Researcher: What surface does this nanobody cover on its target, a ComGF family competence protein from Sharpea porci? Both chains are numbered sequentially, without an antibody numbering scheme.

The target sequence is: MKIPKVQLDSDVSVGVKQLSDYLMTGVVESHNVELVYKDRENQEFRVFLNDHRLVKTPGYETLIMNIDEISFFEENDFLFIRIKRGHREFEYLIGDLYEKNSREIEEEHEEEIP

The starting nanobody is: QVQLAETGGGLVQPGGARTLSCAASESLSRINAMGWYRQAPGKPRELVAEIINIGYTVYGDSLKGRFTISRDNAANTVNLQMNNLAPEDTALYYCNAAVADEDGVNQYWGQGTQVTVSS

The two are predicted to dock like this:
């Protein structure tokens, strides 16, 4: 008789930690359907769901396998990722967008008359 | 197993243009990402451009918008349009493909095609 193994989702938290580490040393540019950021060398990267994998490109690095859905969302200047695997749902803090959001407000101000 | 064949290299004048083409032995629909890397003598291999099966593109930072990667599904090729070429673009250009399976991602490389920009 084989006893079923309890499947642990620790690979999700490990992959999210790695994503968070990448973002710590980079600058988030956008976060709609995909997350776009630039590293210290100004190289652009994209993070998105492809073939049930959370991947980072260029290089097509797999951060997490066997996931069904992702979404990126912002709350109070913090960036989060939501991940769905089967009937389980995970939500993690992955970044802080306060400085980026403050800069964009300043840049959107224009004088209407010179 | 994916085989990649690069064409379009050769000698080009400064300021000139050239298109590199990479033919794949598998349908592009089965390949998750394809791209171009280059290596000049004595330097590490560097990203030129990558295109993902859903159409996303990423470029190496040093290209200053001079290069464009595109996909031709009918020809089963990925193409690199290079404009305003300069001597620093002289390198061996490699096609790369990434194919995901249940165990991970496999990388495949072509043999490379030489582009030489002579002053």
């Amino acid at each position: 008789m084989k006893i079923p193994k309890v499947q642990l989702d620790s690979d999700v938290s490990v992959g999210v930690k790695q994503l968070s580490d990448y973002l710590m040393t980079g600058v988030v540019e956008s976060h709609n359907v995909e997350l776009v950021y630039k590293d210290r060398e100004n190289q652009e990267f994209r993070v998105f769901l492809n073939d049930h994998r959370l991947v980072k490109t260029p290089g097509y690095e797999t951060l997490i396998m066997n996931i069904d859905e992702i979404s990126f969302f912002e709350e109070n200047d913090f960036l989060f990722i939501r991940i769905k695997r089967g009937h389980r749902e995970f939500e993690y803090l992955i970044g802080d967008l306060y400085e980026k959001n403050s800069r964009e407000i300043e840049e959107e101000h224009e004088e209407e008359i010179p | 197993q994916v085989q990649l064949a690069e064409t379009g290299g050769g000698l080009v004048q400064p300021g000139g243009a050239r298109t590199l083409s990479c033919a794949a032995s598998e349908s592009l629909s089965r390949i998750n990402a394809m791209g171009w890397y280059r290596q000049a003598p004595g330097k590490p291999r560097e990203l030129v451009a990558e295109i993902i099966n859903i159409g996303y593109t990423v470029y190496g930072d040093s290209l200053k918008g001079r290069f464009t990667i595109s996909r031709d599904n009918a020809a089963n090729t990925v193409n690199l349009q290079m404009n305003n070429l300069a001597p620093e673009d002289t390198a061996l250009y490699y096609c790369n493909a990434a194919v995901a399976d249940e165990d991970g991602v496999n990388q495949y490389w072509g043999q490379g095609t030489q582009v030489t920009v002579s002053s």

Modeller: It covers a patch of strands and connecting loops. The target's T57, P58, G59 and Y60 run through the site, alongside F48, N50 and R53, with E34, N42 and Q43 also within reach. All three CDRs and some framework residues make contact. Every structure and outcome here comes from computation, with no affinity measured.

Researcher: What does the substitution Y56D do in the binder's CDR2?

Modeller: It is predicted to be neutral. The tyrosine hydrogen-bonds to the target's E34 and lies against E34, R46 and F48. Aspartate gives that up and puts a negative charge near E34, while some packing on target F48 and Y60 disappears elsewhere. The contacts don't explain why this costs so little. The starting design remains the parent sequence, the best so far, on which each candidate is built.

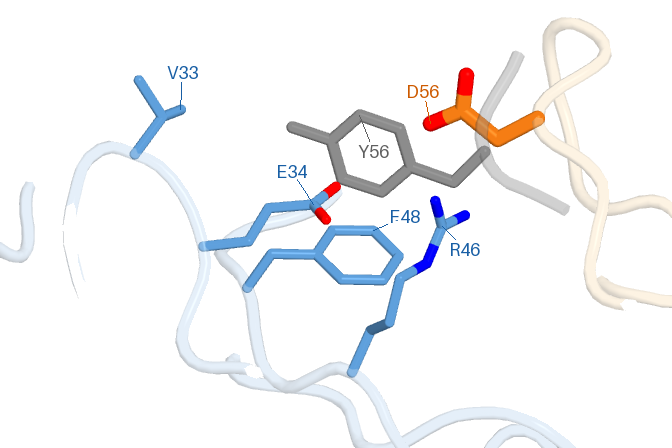
Binder Y56D near target E34, R46 and F48, with the old side chain gray, the new one orange and target residues blue. Here and below, any dashes link polar atoms that lie close in one sampled model; the discussion ignores those that don't recur across predictions.

Researcher: And N32H+Y59S, in CDR1 and CDR2?

Modeller: That candidate scores below the parent. Binder N32 hydrogen-bonds to the target's N50, D51 and Y60, and the backbone of binder Y59 bonds to target Q43. The variant has no reliable predicted placement, so its contacts are unknown, and either substitution could be responsible.

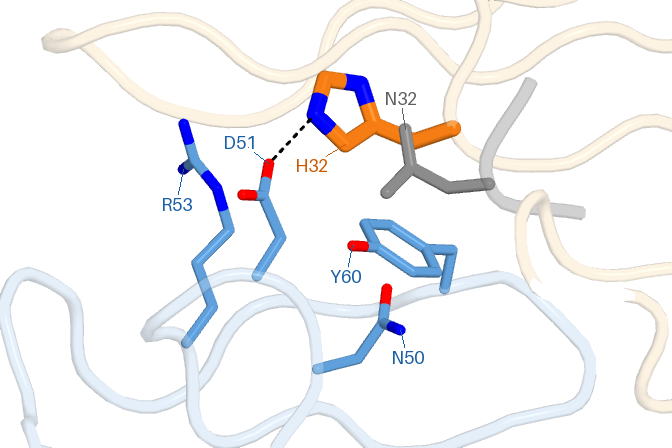
Binder N32H beside target N50, D51, R53 and Y60.

Researcher: How does Y56A fare?

Modeller: It ranks about level with the parent, which stays. Alanine makes no consistent contact with the target. The backbone bond from binder D61 to target Q43 also goes, as does binder A98's contact with target Y60. Since both aspartate and alanine are tolerated, the tyrosine seems to contribute less than its contacts suggest.

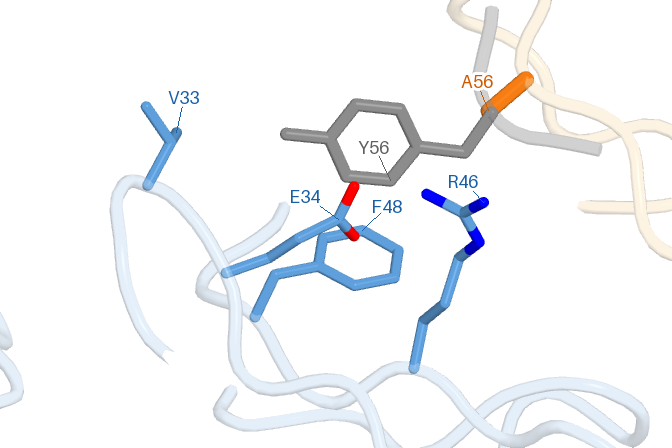
Binder Y56A near target V33, E34, R46 and F48.

Researcher: What about D101I, in CDR3?

Modeller: Computed binding goes down, and the model cannot place the variant with confidence. Binder D101 bonds to target R53 through its backbone, which isoleucine could in principle do too. The aspartate may help shape the loop, or its charge may suit the nearby arginine.

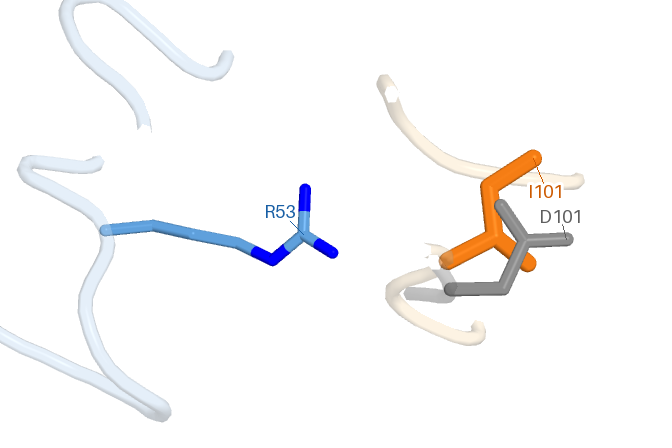
Binder D101I, laid onto the parent's pose, with target R53.

Researcher: What happens with V58A+D103E, in CDR2 and CDR3?

Modeller: The pair ranks higher and becomes the parent sequence. Binder V58 rests on the target's T57 and P58, whereas alanine touches only P58. Binder residue 103 just grazes target M65, as either aspartate or glutamate. A smaller residue at 58 might let the surfaces settle together, but the contacts show no obvious gain, and neither substitution can be credited separately.

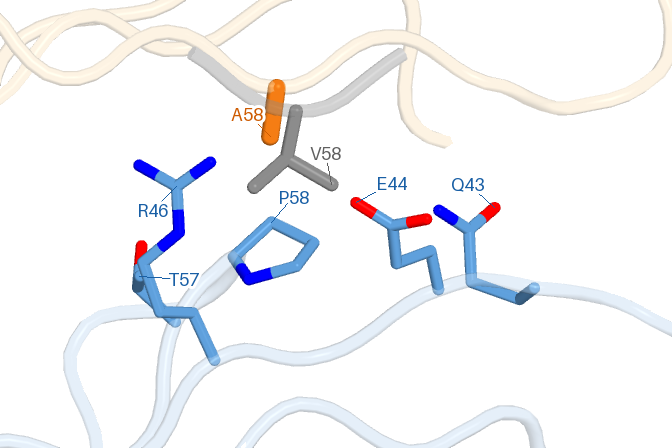
Binder V58A near target Q43, R46, T57 and P58.

Researcher: On that parent, what does N32K+Y59W do?

Modeller: It is predicted to be strongly deleterious. In this parent, binder N32 hydrogen-bonds to target Y60 and sits against it. Lysine keeps the packing and forms a salt bridge with target D51, but loses the hydrogen bond and brings positive charge close to target R53. Tryptophan at binder 59 loses the backbone bond to target Q43, and CDR2 sheds contacts with the target's T57, F48 and E34. The damage can't be assigned to one substitution, but a new salt bridge clearly doesn't guarantee a better prediction.

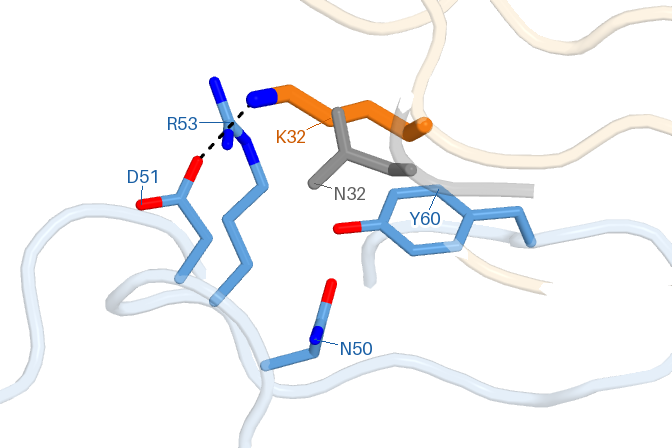
Binder N32K among target N50, D51, R53 and Y60.

Researcher: And A98R, in CDR3?

Modeller: By the model, it is much less likely to bind. The binder's alanine fits against target Y60. Arginine instead touches target G59 and hydrogen-bonds to its backbone, while binder I52 and V105 also lose their contact with Y60. The long side chain probably disturbs the fit around that ring.

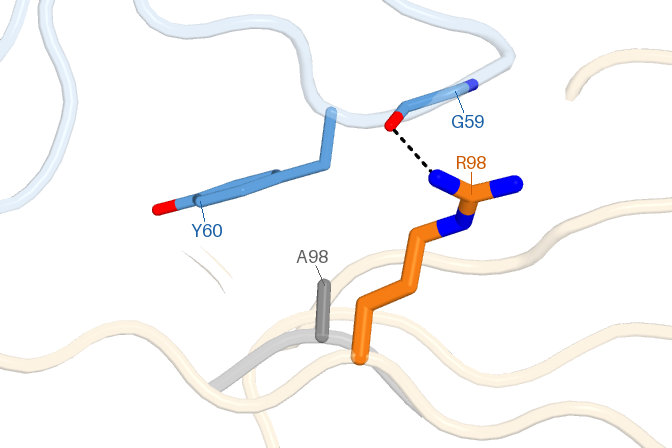
Binder A98R next to target G59 and Y60.

Researcher: How does N32D+Y56T compare?

Modeller: It scores far below the parent. Aspartate at binder 32 still touches target Y60, but loses the hydrogen bond and sits near the like-charged target D51. Threonine at binder 56 only brushes target R46, and binder I52 leaves target T57. The earlier tolerance at 56 makes repulsion at 32 the likelier cause, though neither substitution is isolated.

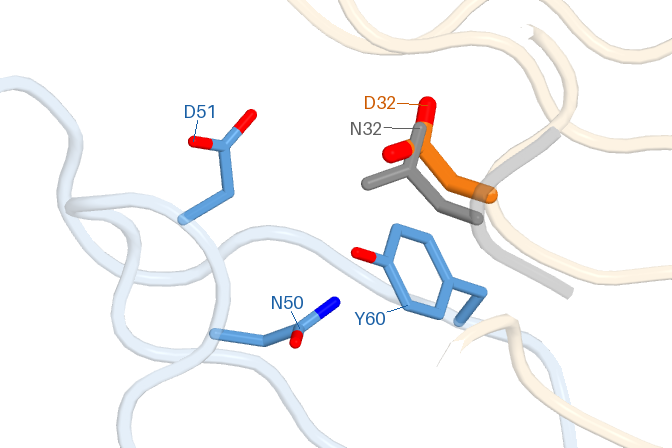
Binder N32D beside target N50, D51 and Y60.

Researcher: What does E50W do, at the start of CDR2?

Modeller: Computed binding goes down sharply. Binder E50 lies against target P58 and hydrogen-bonds to the backbone of target G59. No dependable pose emerges with tryptophan, whose bulky ring plausibly cannot reproduce that polar fit.

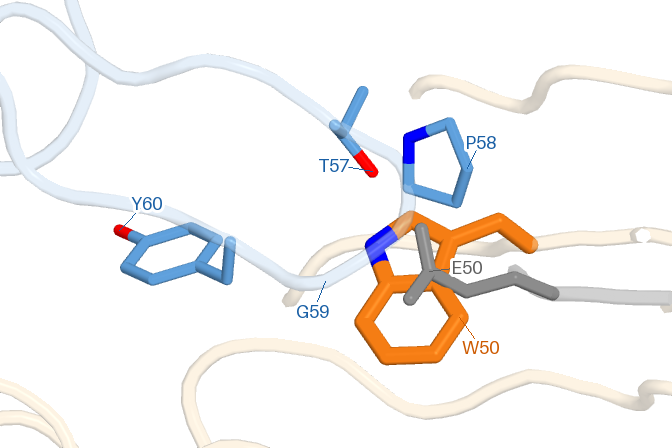
Binder E50W by target T57, P58, G59 and Y60.

Researcher: And E50Q?

Modeller: It also ranks far lower, with its placement unresolved. Glutamine is nearly the size of glutamate, so bulk alone can't explain this position. The charged carboxylate may be a better hydrogen-bond acceptor for the target's G59 backbone than a neutral amide is.

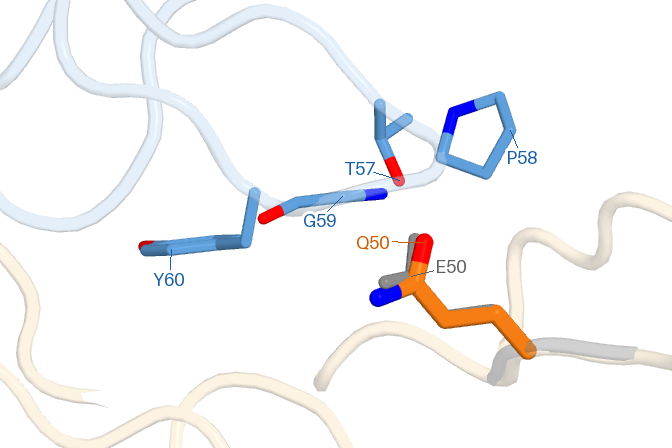
Binder E50Q, laid onto the parent's pose, with target T57, P58, G59 and Y60.

Researcher: What is the prediction for Y59P?

Modeller: The candidate is much less likely to bind, and the model settles on no convincing arrangement. Binder Y59 meets target Q43 through its backbone. Proline lacks a backbone NH and restricts the chain's shape, so it may distort this stretch. Serine and tryptophan here also appear in lower-ranking candidates, though only alongside changes at 32.

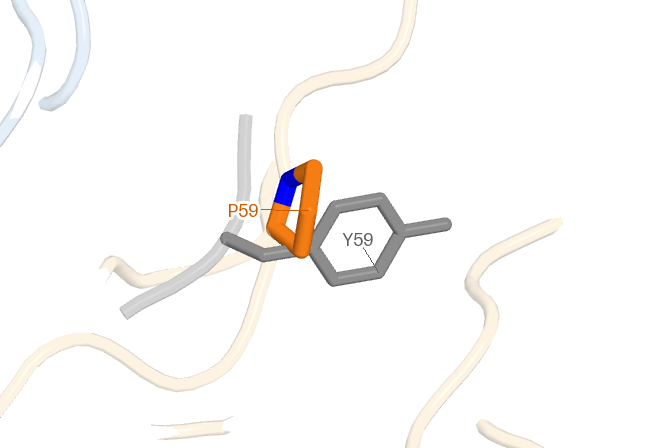
Binder Y59P, laid onto the parent's pose, with no target residue close enough to be drawn.

Researcher: What about V105T, in CDR3?

Modeller: This substitution is predicted to be beneficial, and it is carried into the parent sequence. Valine simply leans on target Y60. Threonine, similar in shape, keeps that contact and adds hydrogen bonds to the backbone of the target's Y60 and T62 and to the T62 side chain. These appear to outweigh losses elsewhere: binder I52 and A98 leave Y60, and binder N53 no longer bonds to target N50.

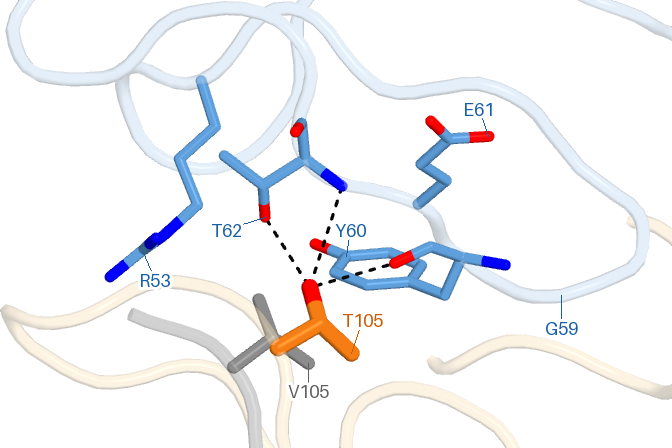
Binder V105T near target R53, G59, Y60, E61 and T62.

Researcher: From there, how does I54L+T105V fare?

Modeller: It falls far below the parent in the ranking. In CDR2, leucine at binder 54 touches target N50 where isoleucine touches F48. Valine at binder 105 keeps its contact with target Y60 but gives up threonine's hydrogen bonds. The return of binder N53's bond to N50 and binder A98's contact with Y60 doesn't compensate. Undoing V105T should account for some of the drop, while the share due to I54L is uncertain.

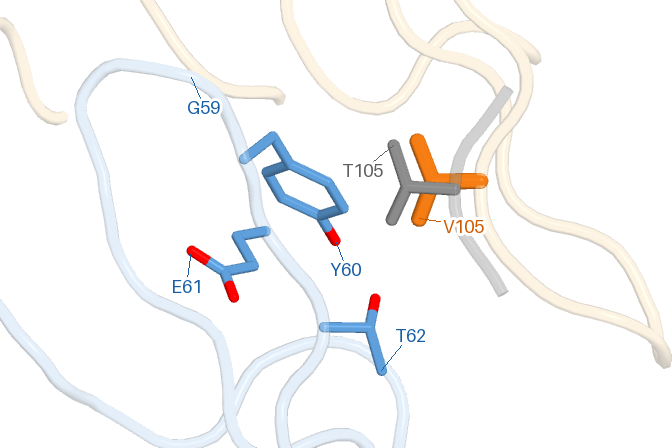
Binder T105V beside target G59, Y60, E61 and T62.

Researcher: And N32F?

Modeller: It scores below the parent. Phenylalanine lies against the target's D51 and Y60 but cannot make asparagine's hydrogen bond to Y60. Binder T105 also loses its bond to the backbone of target T62, although binder I52 and A98 regain Y60 and binder N53 regains target N50. Added packing seems a poor exchange for those hydrogen bonds.

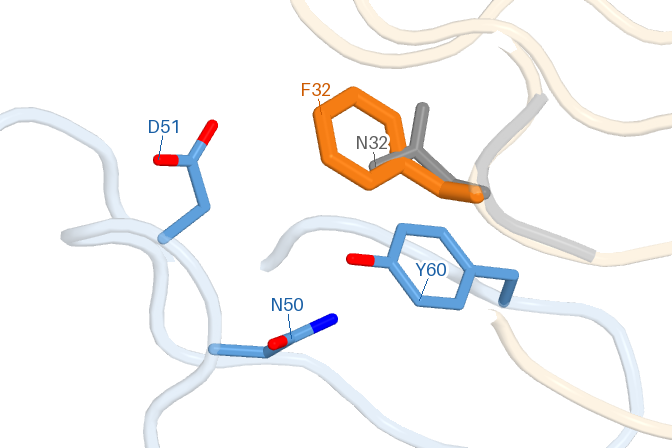
Binder N32F near target N50, D51 and Y60.

Researcher: What does I52L do, in CDR2?

Modeller: Computed binding goes up, making this the parent sequence. Isoleucine touches the target's F48 and T57, whereas leucine rests on target Y60, which binder A33 no longer touches. The two side chains are equal in size and hydrophobic, so the gain probably comes from shape, with leucine's more distant branch point suiting the ring.

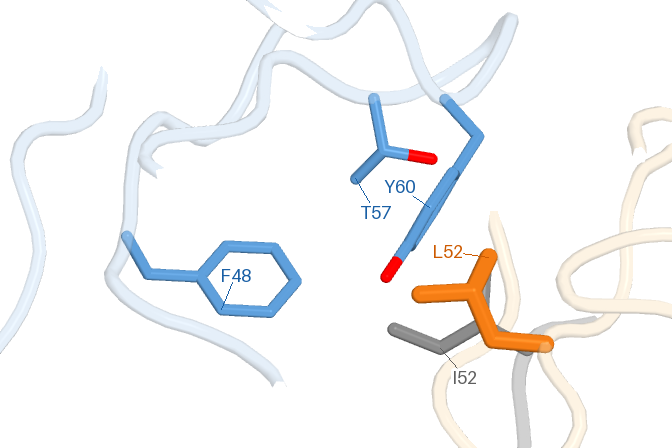
Binder I52L among target F48, T57 and Y60.

Researcher: How about E50L?

Modeller: It is predicted to be severely deleterious and yields no trustworthy pose. In this parent, binder E50 hydrogen-bonds to target T57 as well as the G59 backbone, and touches P58. Leucine's side chain could pack but cannot form those bonds. Together with tryptophan and glutamine, it points to a need for the carboxylate.

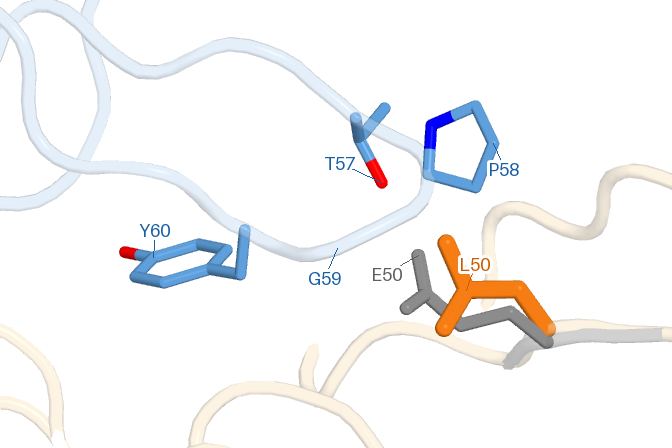
Binder E50L, laid onto the parent's pose, with target T57, P58, G59 and Y60.

Researcher: Which design comes out best overall?

Modeller: The one carrying I52L+V58A+D103E+V105T. It ranks far above the start, with a moderately confident predicted interface, though whether it really binds is unknown.

Its sequence is: QVQLAETGGGLVQPGGARTLSCAASESLSRINAMGWYRQAPGKPRELVAEILNIGYTAYGDSLKGRFTISRDNAANTVNLQMNNLAPEDTALYYCNAAVADEEGTNQYWGQGTQVTVSS

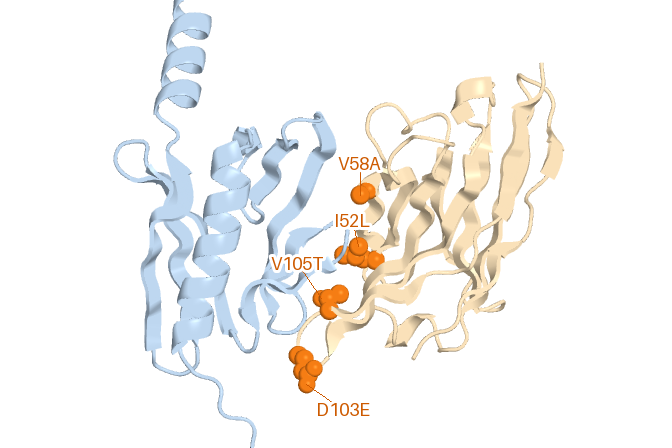
The whole final complex, with the target pale blue, the binder pale orange and the side chains that differ from the start as orange spheres.

Researcher: So what does this target want from a binder?

Modeller: The predictions favor a close fit to the target's stretch from T57 to T62, with hydrogen bonds to its backbone. On the binder, that means glutamate at 50 for target T57 and G59, and threonine at 105 for target Y60 and T62. Around the Y60 ring, they favor leucine at binder 52, a small residue at 98 and a neutral, polar asparagine at 32. Binder D101 and Y59 are worth keeping for their backbone bonds to target R53 and Q43, as, less certainly, is I54 against target F48. A58 and E103 are supported only as a pair, while binder 56 tolerates alanine or aspartate in the starting design.

The predictions argue against replacing the binder's E50, even with glutamine, and against arginine at 98, proline at 59, isoleucine at 101 and phenylalanine at 32. Either charge at 32, near the target's D51 and R53, also looks risky, though that evidence comes only from paired substitutions.